Side-chain swaps in a minibinder against the XylA ferredoxin domain

The target is the 2Fe-2S ferredoxin-type domain of XylA, the electron transfer component of xylene/toluene monooxygenase from Pseudomonas putida. The site consists mostly of loops, with some helix and strand, and the binder has 67 residues.

Target sequence: PESTVSVRGQGFQFKVPRGQTILESALHQGIAFPHDCKVGSCGTCKYKLISGRVNELTSSAMGLSGDLYQSGYRLGCQCIPKEDLEIELDTVL

Starting binder: SIIDYIWYERMRILHKNRGKSYDYYMKEFDELYDKYKDRLSDRQFGQLLIMAETSENRVKILVEDNN

Structure prediction before any mutation:
Amino acid sequence: PESTVSVRGQGFQFKVPRGQTILESALHQGIAFPHDCKVGSCGTCKYKLISGRVNELTSSAMGLSGDLYQSGYRLGCQCIPKEDLEIELDTVL
Amino acid sequence: SIIDYIWYERMRILHKNRGKSYDYYMKEFDELYDKYKDRLSDRQFGQLLIMAETSENRVKILVEDNN
């Protein structure tokens, strides 16, 4: 089983296999998802979760302010999709 | 970097222990982290701690899915 992550406004989507993070899967497929640290400390992989549910691997706000989190932002390196997702990115893929 | 190496080794451990119980994963993670913990800067150690937390949580998801 796998989930489809659709990037709002870009006409772009990619598959995330069961148990993989959004970032990890994107990188394996050669997709230029924004990232730096890959471990949740820098915030570069932030995205806005528009619809769908994710498992969050950490409750840390280390790379993400509480205000952004409450606005729907998450870190792509720390989220495993539970279902198909629609997301928003500041970066064009 | 040493954190990138640990990150890749973590991925190997996740693949290697597919279908096994929580304790099998955690034993290998502990051994990996223990091997490098004294060779890290303060910043890198903070990154290791985040990686350890997220690895444990990821394993919980993987093991639960097998049930």
């Amino acid at each position: 089983p796998e989930s489809t992550v659709s990037v709002r406004g870009q006409g772009f989507q990619f598959k995330v296999p069961r148990g993989q993070t959004i970032l990890e899967s994107a990188l394996h497929q050669g997709i230029a998802f924004p990232h730096d640290c890959k471990v949740g400390s820098c915030g570069t992989c932030k995205y806005k979760l528009i619809s769908g549910r994710v498992n969050e691997l950490t409750s840390s706000a280390m790379g993400l302010s509480g205000d952004l989190y409450q606005s729907g932002y998450r870190l792509g390196c720390q989220c495993i999709p539970k279902e198909d997702l629609e997301i928003e990115l500041d970066t064009v893929l | 970097s040493i954190i990138d190496y640990i990150w890749y080794e973590r991925m190997r451990i996740l693949h290697k222990n597919r279908g096994k119980s929580y304790d099998y994963y955690m034993k290998e993670f502990d051994e990996l982290y223990d091997k490098y913990k004294d060779r890290l800067s303060d910043r890198q150690f903070g990154q290791l701690l985040i990686m350890a937390e997220t690895s444990e949580n990821r394993v919980k998801i993987l093991v639960e899915d097998n049930n």

All structures and binding outcomes here come from evaluating computer-built interfaces, so nothing is measured. Each mutant is made from the best design so far, the incumbent, and compared with it. Swaps are always in the binder.

The first mutant is M11H, in helix 1, where methionine rests against target E24. Predicted binding is slightly reduced. The mutant cannot be placed reliably on the target, so there are no contacts to explain why.

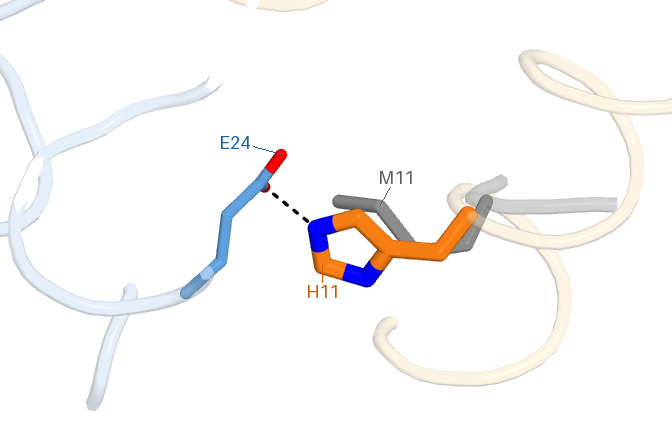
M11H beside target E24, with the old side chain gray, the new one orange and target residues blue. Only one of the repeated predictions is pictured each time, with dashes for its possible hydrogen bonds; some don't hold up in repeat predictions, and the text doesn't count them.

L62I alters a helix 3 leucine that only grazes target G19. Predicted binding is essentially unchanged, and leucine stays. Isoleucine finds no lasting partner, which suggests that this small contact matters little.

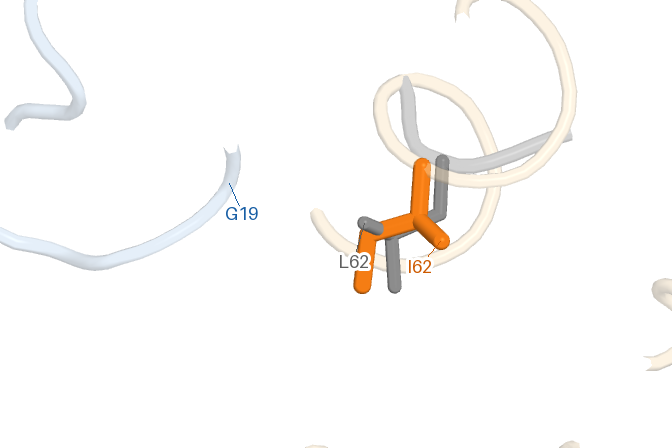
L62I with target G19.

I61Y replaces a helix 3 isoleucine lying against target N55. The modelled interface holds level, so the swap is dropped. Tyrosine keeps that contact, reaches target L57 and hydrogen bonds to the backbone of target E56, without evident benefit.

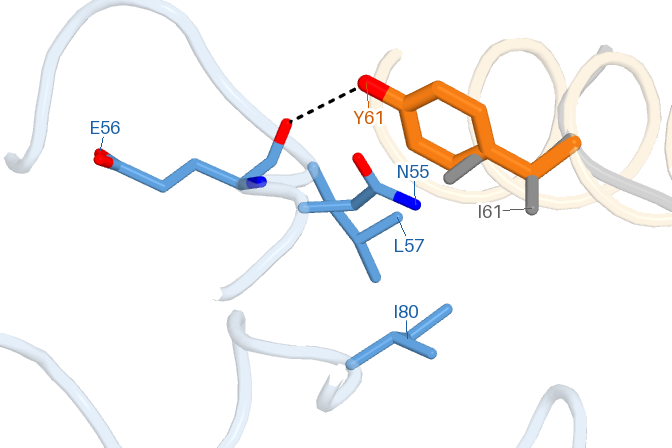
I61Y with target N55, E56, L57 and I80.

W7K and E53L come together. The helix 1 tryptophan packs against target K38, while the helix 3 glutamate touches and hydrogen bonds to target T58. The modelled interface deteriorates sharply, and no dependable binding arrangement emerges. Lysine may repel target K38, but either swap could be responsible.

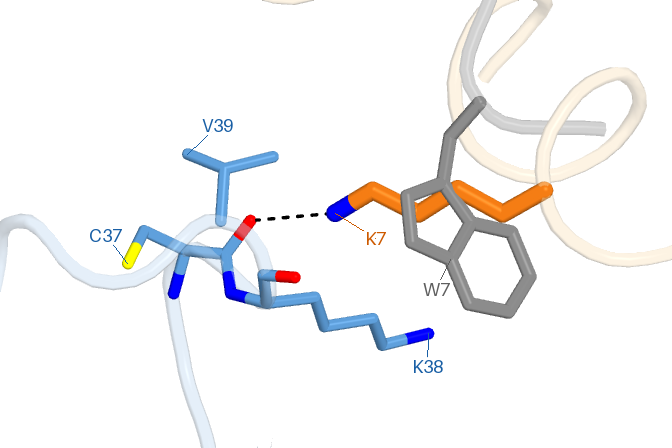
W7K with target C37, K38 and V39.

R39M changes a helix 2 residue with no stable target contact, and T54A shortens a helix 3 threonine sitting on target L57 and T58. Predicted binding is improved, making this the incumbent. M39 remains unengaged, and A54 touches only target L57. A smaller side chain may fit better against this loop, although neither swap is tested alone.

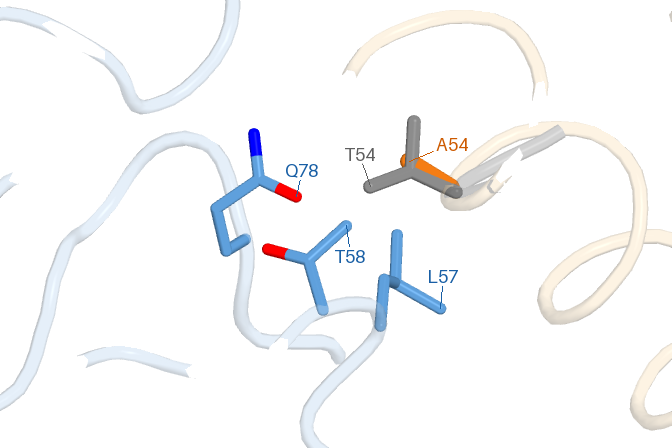
T54A with target L57, T58 and Q78.

W7Q removes a ring that now lies against target E24 and K38 and hydrogen bonds to the K38 backbone. There is little change in predicted binding, and tryptophan stays. Glutamine touches target V39, and binder D4 loses its salt bridge to target K38. New hydrogen bonds from binder E53 to target S59 may compensate.

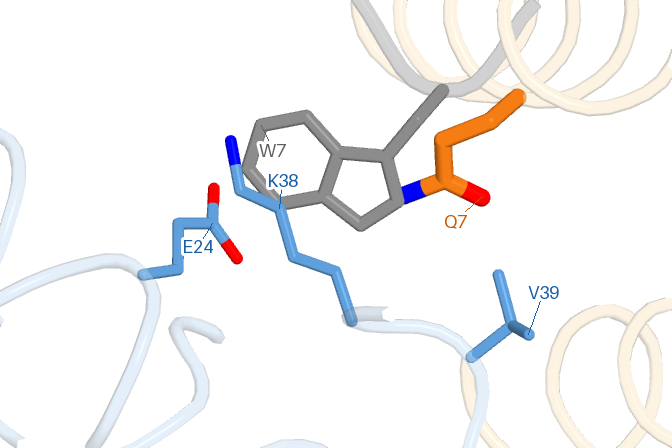
W7Q with target E24, K38 and V39.

A54V, R58V and L62Y all fall in helix 3, where the alanine touches target L57 and the leucine target G19. The arginine forms a salt bridge with target E24, hydrogen bonds to the target's G19 backbone and lies across its L57 and I80. Predicted binding is greatly reduced, with no trustworthy placement. Valine cannot make arginine's polar bonds, a plausible cause, though added bulk at 54 or 62 could also hurt.

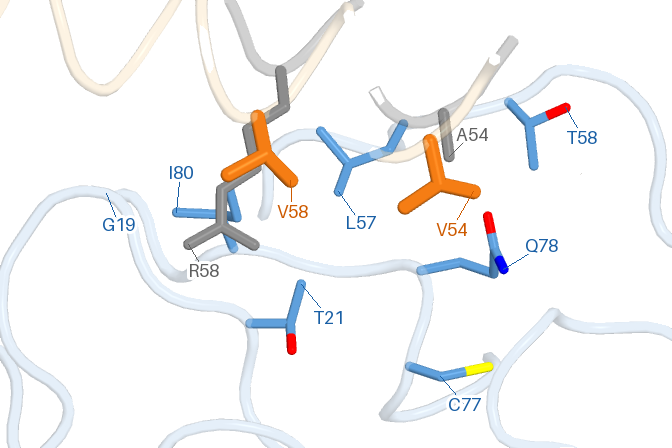
R58V and A54V with target G19, T21, L57, T58, Q78 and I80.

The next mutant combines F29L in helix 2 and E56K in helix 3, neither at a steady contact, with R58Q at that same arginine. The modelled interface improves, and all three are carried forward. Glutamine preserves the contacts with target G19, L57 and I80 and hydrogen bonds to target E24, while L29 and K56 stay unengaged. Salt bridges appear from binder R10 to target E24 and from binder D65 to target R18. Perhaps a neutral amide frees E24 to pair with R10, but the credit belongs to the group.

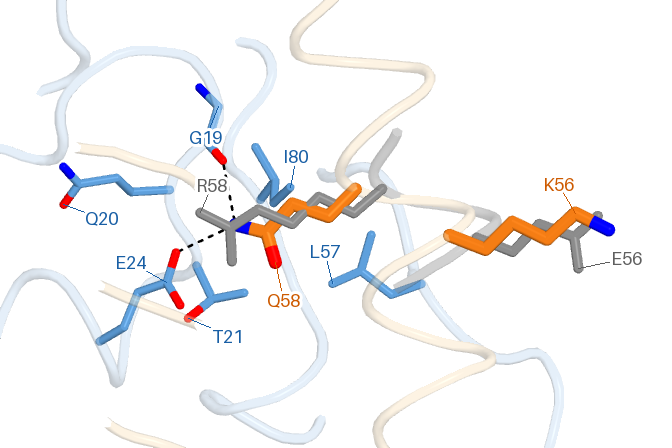
R58Q and E56K with target G19, Q20, T21, E24, L57 and I80.

H15Y and A54L enlarge a helix 1 histidine touching target Q20 and the alanine on target L57. Predicted binding is reduced. Tyrosine adds target H28 and leucine spreads to target V39, T58 and Q78, while binder Q47 and E53 lose their packing on V39 and T58, respectively. Leucine may be displacing its neighbours, though tyrosine could share the blame.

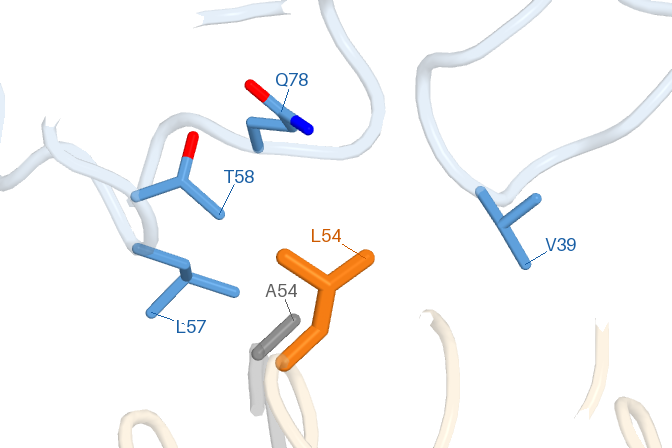
A54L with target V39, L57, T58 and Q78.

W7R replaces the tryptophan, which in this incumbent covers target E24, L27 and K38 and retains its backbone hydrogen bond. The result is a large drop in predicted binding. Arginine packs only against target K38, bringing like charges together, and binder D4 loses its salt bridge. Uncompensated loss of the ring's contacts is a likely cause, perhaps worsened by repulsion.

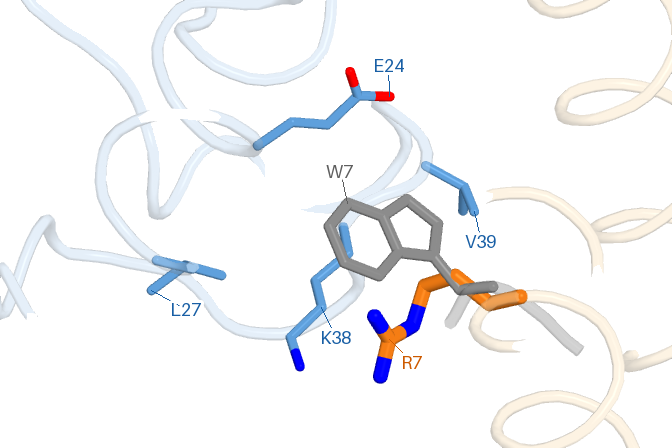
W7R with target E24, L27, K38 and V39.

W7Y, H15N and R18K change that tryptophan, the histidine on target Q20, and a binder loop arginine that brushes the target's own R18. The modelled interface deteriorates. Tyrosine reaches only target K38, asparagine hydrogen bonds to target Q20 and H28, and lysine presses against target R18, which loses its salt bridge with binder D65. Both the smaller ring and the like charges could contribute.

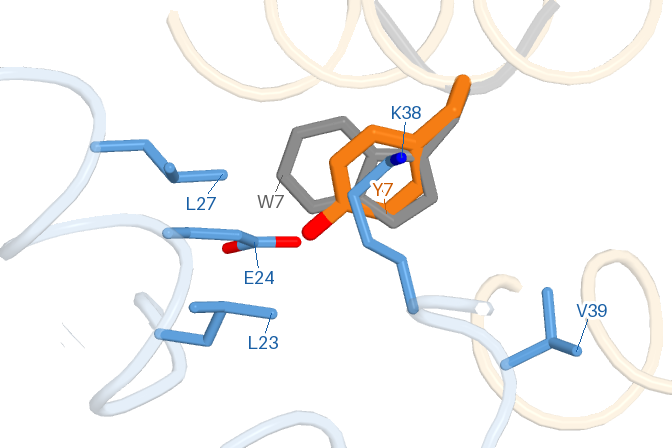
W7Y with target L23, E24, L27, K38 and V39.

R18P alone replaces the loop arginine that skims target R18. Predicted binding is slightly improved, and proline joins the incumbent. It has no persistent target contact, while binder H15 now touches target E24. Removing a positive charge near the target's arginine may help, as may stiffening the loop.

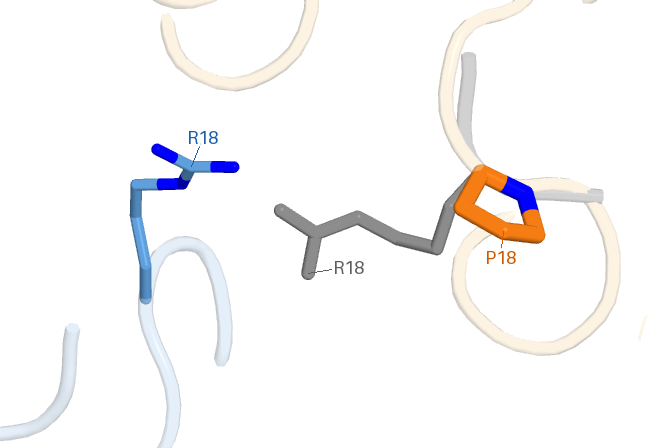
Binder swap R18P with target R18.

W7E and M11K put charges in place of the tryptophan spanning target E24, L27 and K38 and the methionine on E24. This pair reduces predicted binding. Glutamate sits near target E24, and lysine, though touching E24, is close to target K38. Each thus meets a like charge, which probably compounds the loss of the ring.

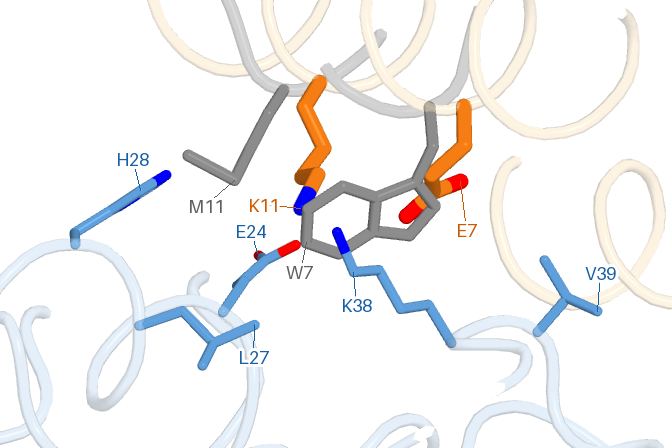
W7E and M11K with target E24, L27, H28, K38 and V39.

D42S changes a helix 3 aspartate with no regular target partner. The modelled interface is about as good as before, and the incumbent stands. Serine has no partner either, consistent with a position outside the interface.

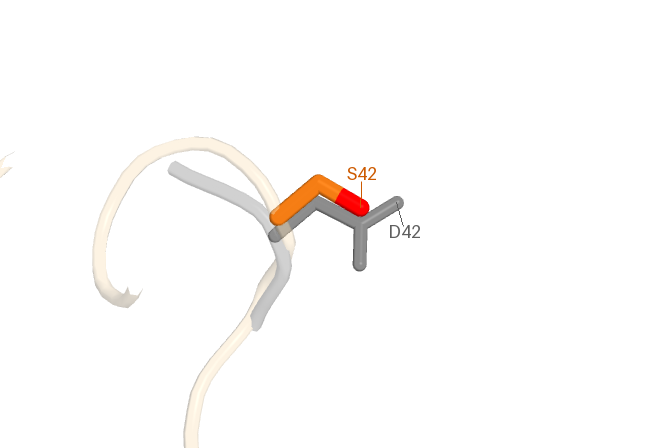
D42S, with no target residue near enough to draw.

Y8F and K16S alter helix 1, where tyrosine leans on target K38 and lysine just reaches target H28. Predicted binding hardly moves, so neither is kept. Neither new residue holds a contact, suggesting that the old ones contribute little.

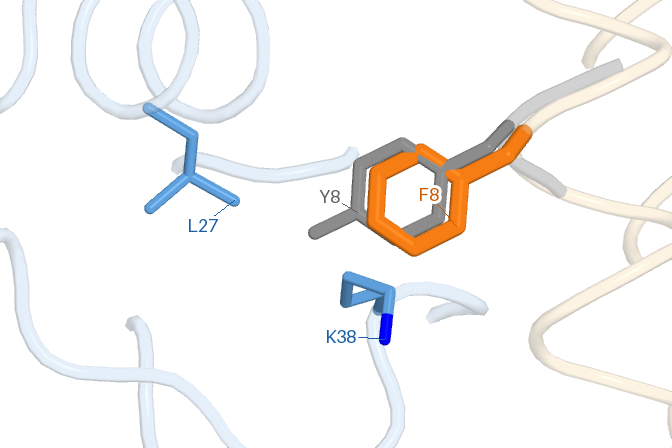
Y8F with target L27 and K38.

A52R lengthens a helix 3 alanine that makes no sustained contact with the target. The modelled interface improves slightly, and this mutant becomes the incumbent. Arginine does not engage the target either, so the contacts leave the gain unexplained.

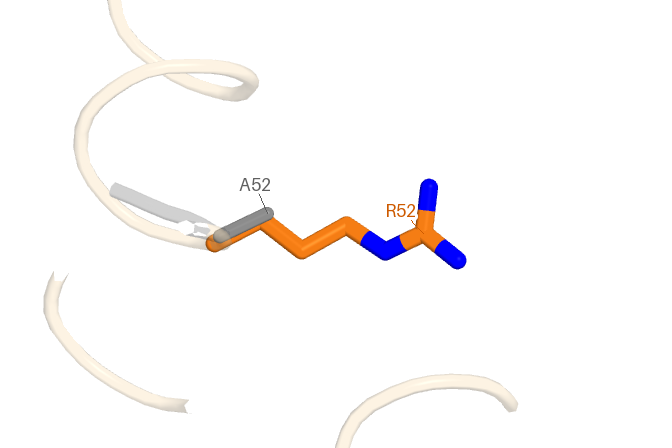
A52R, with no target residue near enough to draw.

W7T puts a small, branched residue where tryptophan meets target E24, L27 and K38. Predicted binding falls steeply. Threonine keeps only the K38 packing, binder D4 loses its salt bridge, and binder M51 leaves target V39. Threonine is presumably too short to span this patch, and the bonds to target S59 that accompany W7Q do not appear.

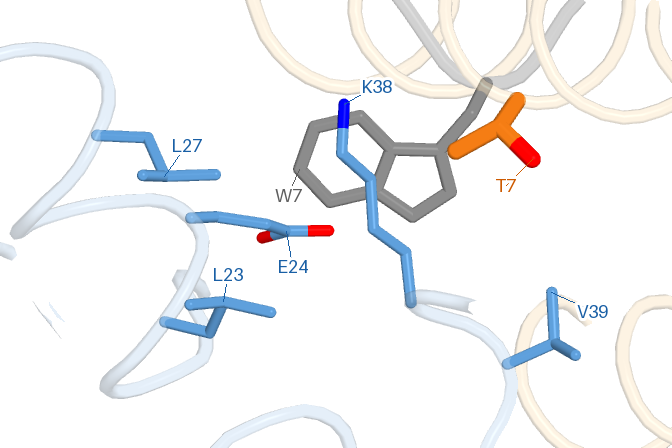
W7T with target L23, E24, L27, K38 and V39.

R10H, A54Q and N66D replace the helix 1 arginine paired with target E24, the alanine on target L57 and an unengaged loop asparagine. The modelled interface deteriorates badly. Histidine offers E24 a hydrogen bond in place of the salt bridge, and aspartate pairs with target R18. Glutamine packs among target V39, L57, T58 and Q78, hydrogen bonding to Q78 and the V39 backbone. Meanwhile binder W7 loses its backbone bond and binder Q58 leaves target I80. Crowding at 54 or the lost salt bridge may outweigh the additions.

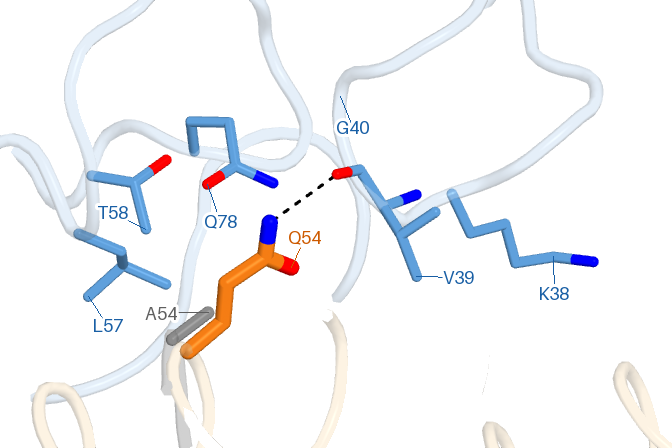
A54Q with target K38, V39, G40, L57, T58 and Q78.

The best design carries R18P, F29L, R39M, A52R, T54A, E56K and R58Q. Its predicted binding is greatly improved over the start, with moderate confidence in the modelled interface.

Final binder: SIIDYIWYERMRILHKNPGKSYDYYMKELDELYDKYKDMLSDRQFGQLLIMREASKNQVKILVEDNN

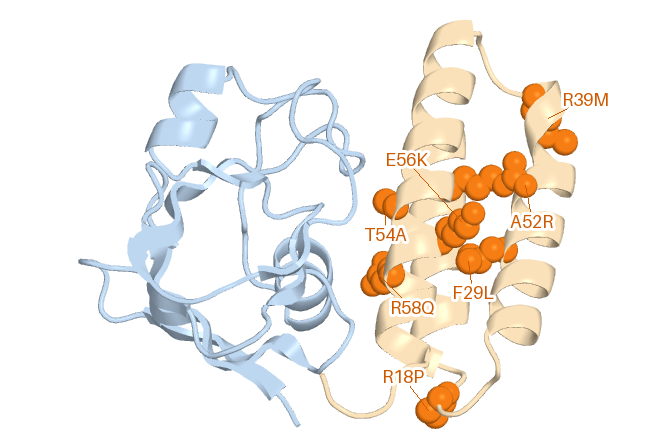
The final complex, with the target pale blue, the binder pale orange and side chains that differ from the start as orange spheres.

The predictions favor an interface carried by binder helices 1 and 3. On helix 1, they favor tryptophan at 7, covering target E24, L27 and K38 and bonding to the K38 backbone. Around it, binder D4 and R10 supply opposite charges for target K38 and E24, while binder M11 touches E24 and binder H15 meets target Q20 and E24.

On helix 3, they favor a small residue at 54 against target L57, and glutamine at 58 to hydrogen bond with target G19 and E24, though both preferences rest on combined swaps. Binder Q47, I50 and M51 surround target V39, binder N57 bonds to the target's L57 backbone, and binder E53 and I61 rest on target T58 and N55.

The modelled results argue against arginine or threonine at 7, where only glutamine breaks even, and that in an earlier incumbent. More tentatively, they discourage bulk at 54, valine at 58, and like charges beside target R18, E24 or K38. Extra contacts alone are a poor guide to predicted binding, especially when existing ones are lost in exchange.